# A helical minibinder against a Spo0A homolog

The target was a stage 0 sporulation protein A homolog from a Lachnospiraceae bacterium, possibly a single domain of it, and the binder was a 90-residue miniprotein.

Target: MKRILIIDDSPFIYKEVAATLEGLDYEVIGHAKSGEEGIAMVQELQPDIITLDIVMPGIDGIETAQKLIEIAPNTKIVMLSSLCDHDTVSEVESLGLKYLVSKPIEKEVLIETLEKVCKE

Starting binder: MSKKEKRKKREKKLRKLIFKGIPIMADWMKELGYEKEGEESARIMMNSPAEEQLIIAEYLIEKYKDVDPDFLEDLLAMKKAIEELIEALQ

The target site centred on loops bearing D8, D9, S10, K33 and the stretch from V55 to D60. Helical residues P11, F12, I13, K15 and D87 and strand residues D53, S82 and K103 completed it, so the surface offered both charged and nonpolar groups.

No experiment underlies this account: all structures and binding outcomes were computed. Each step mutated the working design, the best binder obtained up to that point.

## The first helix and its neighbours

The starting binder had no reliable placement on the target, so its residues had no assignable contacts. Step 1 introduced K20R/I24R into its first helix. The variant was predicted to perform on par with the working design, which was retained. Arginine preserved one positive charge and added another, but the binding mode remained undefined.

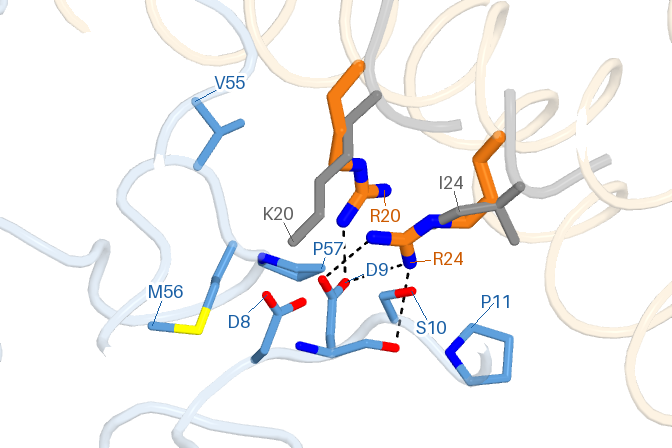
K20R/I24R near target D8 to P11 and V55 to P57, with old side chains in gray, new ones in orange and target residues in blue. Here and below, any dashes link polar atoms that lie close in one sampled model; the text counts only contacts that most of the models share.

Step 2, K13E/D74F, reversed a charge in the first helix and replaced an acid in the fourth with an aromatic ring. The computed consequence was weakened binding. No dependable pose emerged to explain the loss.

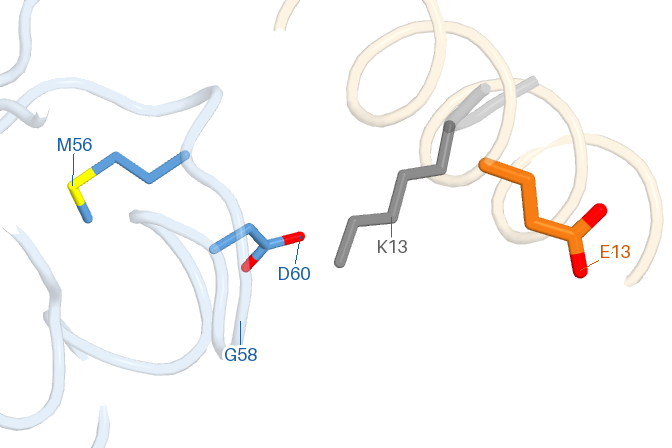
K13E with target M56, G58 and D60.

Step 3 made K13R/L17P, both in the first helix. In comparison to the working design, this binder showed a predicted loss of affinity and still lacked a settled position. Proline cannot donate a backbone hydrogen bond and may have disturbed the helix.

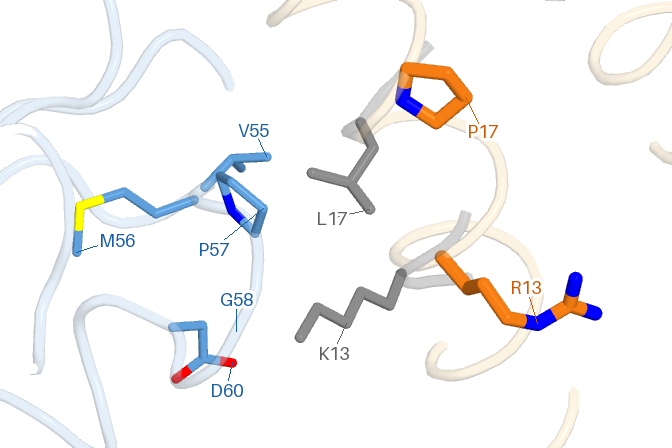
K13R/L17P beside target V55 to G58 and D60.

Step 4, K20M/D27A, removed one charge of each sign from the same helix. The modelling indicated a weaker interface. With the placement again uncertain, the loss could not be traced to either mutation.

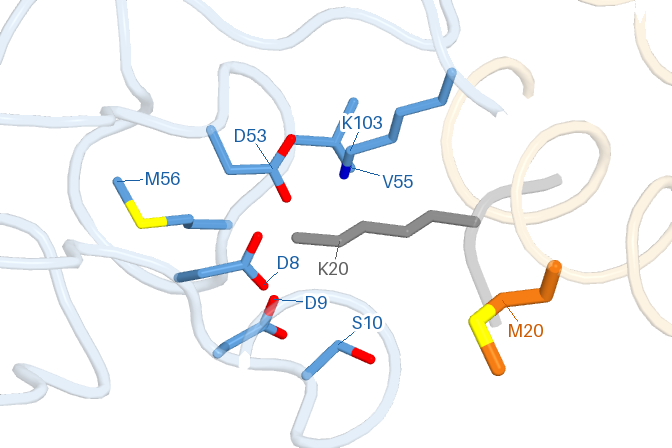
K20M among target D8, D9, S10, D53, V55, M56 and K103.

Step 5 exchanged two first-helix lysines through K16Y/K20P. The variant was expected to bind less tightly than the working design. It had no trustworthy pose, and either the reduced positive charge or the mid-helix proline could have contributed.

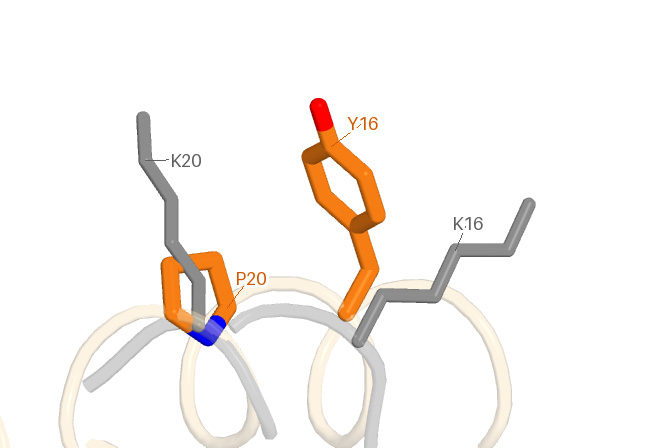
K16Y/K20P, with the old binder laid onto the new pose and no target residue near enough to be drawn.

Step 6, W28F/E31Q, shrank an aromatic side chain and neutralised an acid toward the end of that helix. Against the target, the variant performed worse in the predictions. There were still no reliable contacts from which to infer a cause.

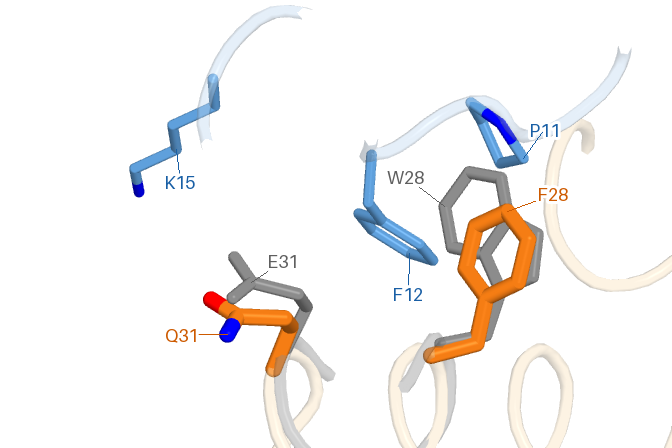
W28F/E31Q with target P11, F12 and K15.

Step 7, P23L/I55K, replaced a proline within the first helix and put a lysine in the third. The predicted consequence was strengthened binding, and the variant became the working design. A defined pose now appeared, although binder L23 only grazed target S82 and binder K55 made no persistent contact. Direct contacts therefore explained little. Removing the proline may have regularised the first helix, but a contribution from I55K could not be excluded.

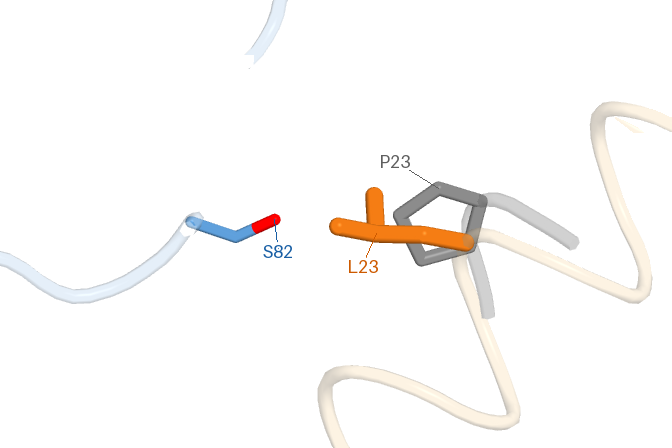
P23L next to target S82.

## The nonpolar face of the first helix

Step 8 combined I24V/N47K. Binder I24 rested against target S10, whereas N47, in the second helix, had no lasting contact. Relative to the working design, the variant showed a large predicted loss of affinity, and the defined pose disappeared. Valine is one carbon shorter than isoleucine and may have left a gap at the interface, although the new lysine could have acted indirectly.

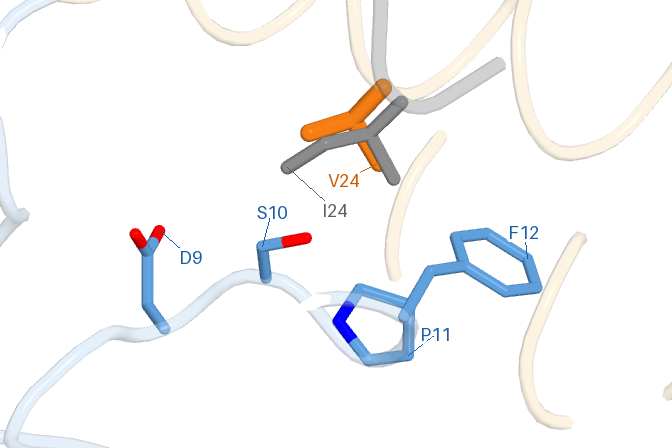
I24V with target D9, S10, P11 and F12.

Step 9 made L17E/I24M. Binder L17 lay against target V55, M56 and P57, and I24 against target S10. The calculations pointed to a weaker interface, with no reliable placement. A carboxylate is a poor partner for that nonpolar patch, and flexible methionine may not have reproduced the fit of branched isoleucine.

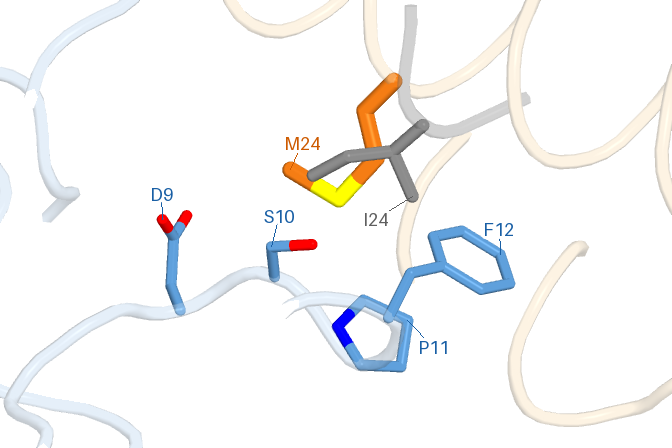
I24M with target D9, S10, P11 and F12.

Step 10, I24V/E31D, shortened the binder side chains that met target S10 and F12, respectively. The variant was expected to bind far less tightly than the working design, and its position became uncertain. Two large losses now shared I24V, which suggested that valine suited this position poorly, though it was never tested alone.

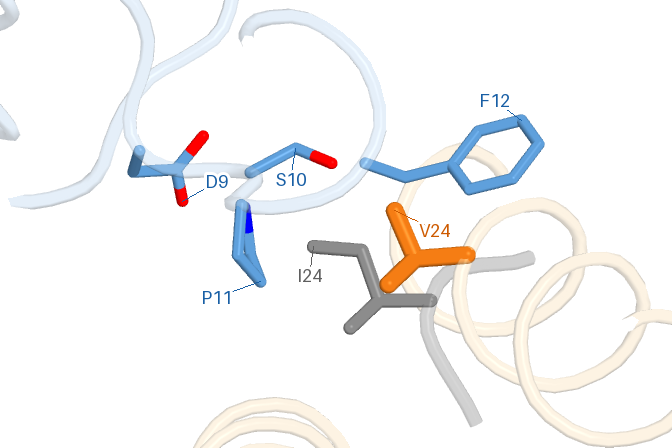
I24V, from the I24V/E31D variant, beside target D9 to F12.

Step 11, L17N/I24F, altered the leucine on the target's V55–P57 patch and the isoleucine on target S10. The variant was predicted to perform far worse and had no settled pose. Asparagine offers little nonpolar surface, while phenylalanine may have been too bulky. Taken together, the variants at position 24 suggested that shape mattered as well as hydrophobicity.

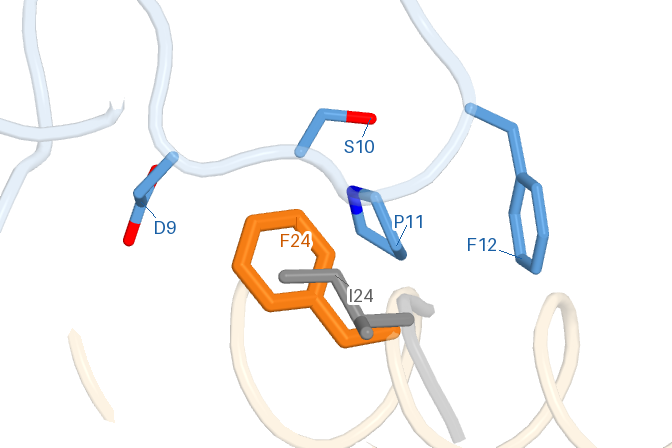
I24F with target D9, S10, P11 and F12.

## The acidic pocket and the adjoining loop

Step 12 introduced F19W/K20I. Binder F19 leaned on target L83. Binder K20 formed salt bridges with target D8, D9 and D53, and both packed against target V55 and hydrogen-bonded to its backbone, despite the like charge of target K103 nearby. The computed consequence was greatly weakened binding, with loss of the pose. Isoleucine could supply none of those polar interactions, a likely cause, although the larger tryptophan may also have interfered.

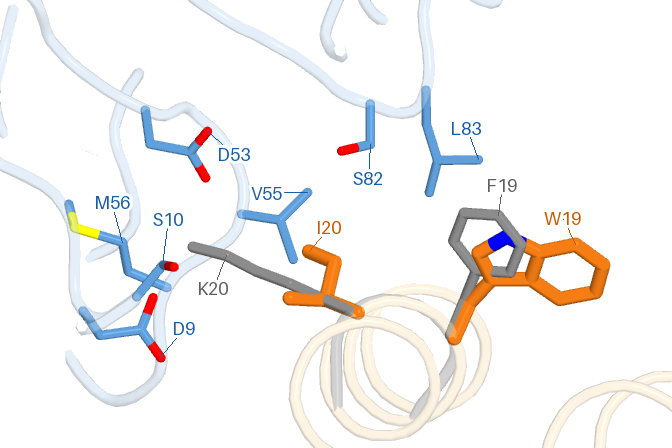
F19W/K20I laid onto the earlier design's pose, with target D9, S10, D53, V55, M56, S82 and L83.

Step 13, L17T/E31D, changed the binder's contacts with target V55–P57 and F12. Compared with the working design, the variant showed a steep predicted fall in affinity and could not be placed reliably. Threonine, like glutamate and asparagine before it, is more polar than leucine and probably covered the patch poorly. E31D had also featured in an earlier large loss, however, so the cause remained ambiguous.

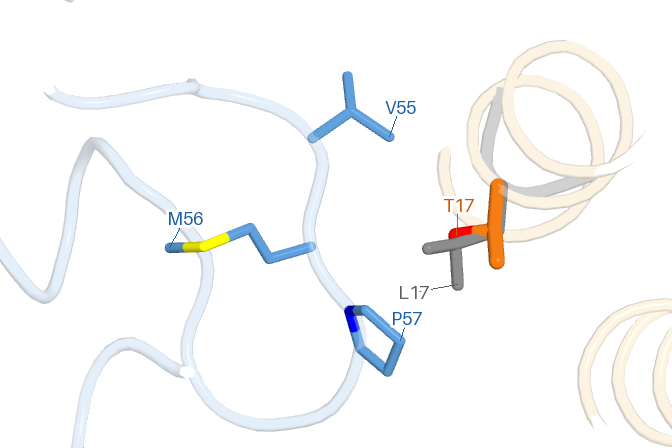
L17T laid onto the earlier design's pose, beside target V55, M56 and P57.

Step 14 made K20L/L23N, replacing the lysine in the target's aspartate cluster and the leucine that brushed target S82. The modelling indicated a much weaker interface, without a defined pose. Leucine would leave the aspartates without their counter-charge, and asparagine, a poor helix former, may have undone some of the benefit of step 7.

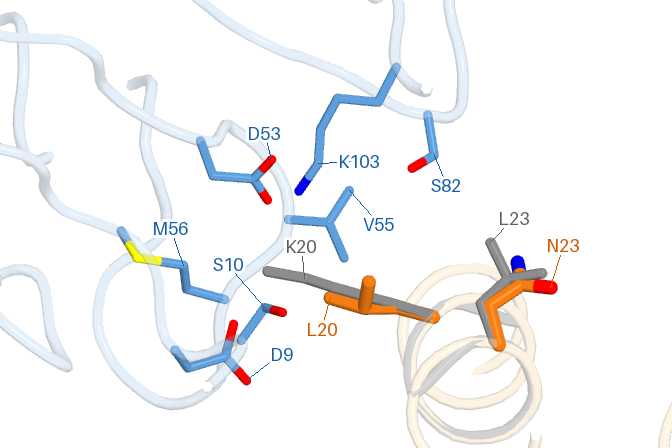
K20L/L23N laid onto the earlier design's pose, with target D9, S10, D53, V55, M56, S82 and K103.

Step 15, K12F/K20H, replaced two salt-bridging binder lysines, K12 paired with target D87 and K20 with the aspartate cluster. The variant was expected to bind far more weakly than the working design, and the pose was again lost. Histidine is shorter than lysine and mostly neutral, so it probably could not serve the pocket, while phenylalanine could not pair with target D87.

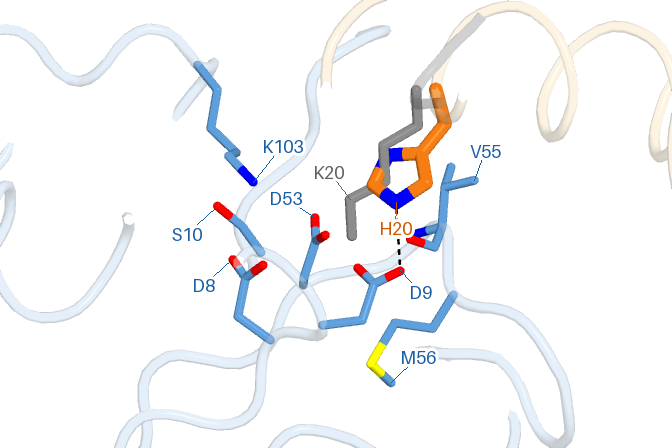
K20H among target D8, D9, S10, D53, V55, M56 and K103.

## The rim of the site

Step 16 made K13T/D74Y. Binder K13 made only slight contact with target G58, as did D74 with target P11. The variant was predicted to perform worse than the working design. Neither new side chain held a steady contact, and binder K16 lost its salt bridge with target D85 and its hydrogen bond to target T88. The mutations may thus have shifted the binder on the site.

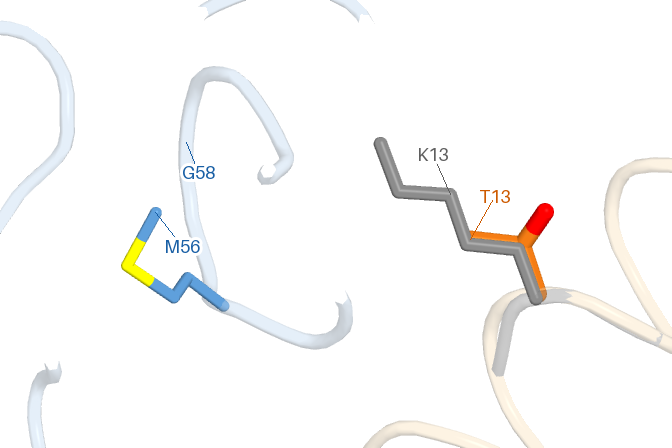
K13T with target M56 and G58.

Step 17, E31K/K36E, reversed two charges. Binder E31 lay against target F12, while K36, in the second helix, had no stable contact. The predicted consequence was greatly strengthened binding, and the variant became the working design. Binder K31 only skimmed target F12, and E36 remained uninvolved, but contacts changed elsewhere. Binder I24 moved from target S10 onto F12 and I13, binder K13 gained a hydrogen bond to the backbone of target M56, and binder W28 left target P11. The paired reversal may have reseated the first helix and given I24 better nonpolar partners, though neither mutation could be credited alone.

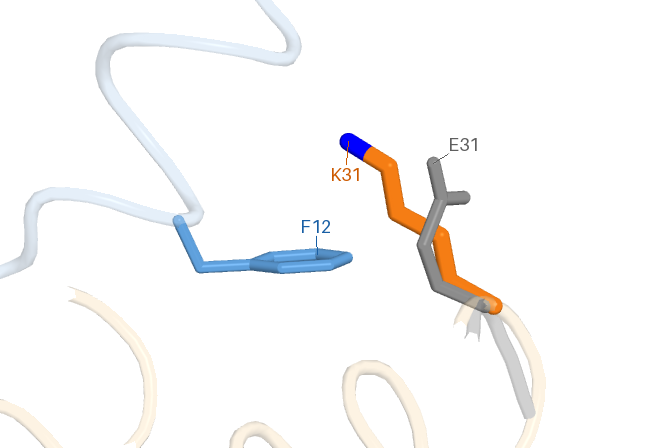
E31K beside target F12, with the old binder laid onto the new pose.

## What the target asks of a binder

The best design carried P23L/E31K/K36E/I55K. It had a confidently modelled interface and was predicted to bind far better than the starting binder.

Final binder: MSKKEKRKKREKKLRKLIFKGILIMADWMKKLGYEEEGEESARIMMNSPAEEQLKIAEYLIEKYKDVDPDFLEDLLAMKKAIEELIEALQ

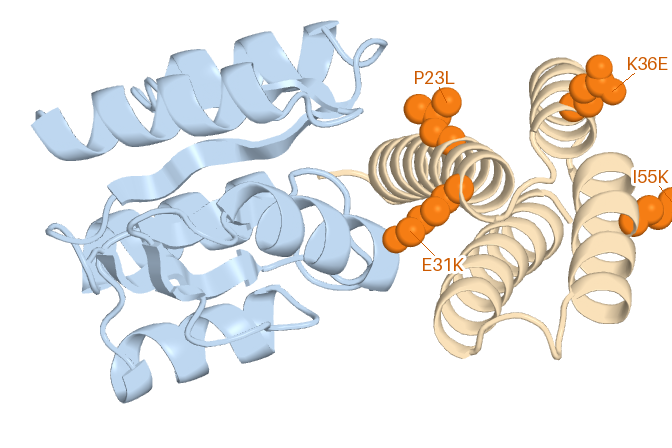
The final complex, with the target in pale blue, the binder in pale orange and side chains that differ from the start as orange spheres.

The predictions favored a first helix anchored by binder K20, whose long, positively charged side chain reached target D8, D9 and D53 and the backbone of V55. Arginine was tried there only before a pose existed, so its suitability remained open. On one side of this anchor, binder L17 covered target V55, M56 and P57, binder K16 lay against target V55, and binder K13 hydrogen-bonded to the backbone of target M56 and G58. On the other, binder I24 packed against target F12 and I13, with binder D27 and W28 also meeting F12.

The fourth helix supplied acidic side chains. Binder D70 and E73 formed salt bridges with target K15 and K33, respectively, and binder D74 hydrogen-bonded to target S10 and the backbone of F12. All three also rested against target P11.

Because mutations always came in pairs, preferences at single positions remained inferences. Within that limit, the predictions favored lysine at binder position 20, leucine at 17, isoleucine at 24 and an acid at 74. They argued against uncharged residues at 20, polar residues at 17, reshaping the side chain at 24, aromatic rings at 74 and proline within the first helix. The four retained mutations barely contacted the target, which suggested that residues positioning the binding helix deserve attention alongside those that form the interface.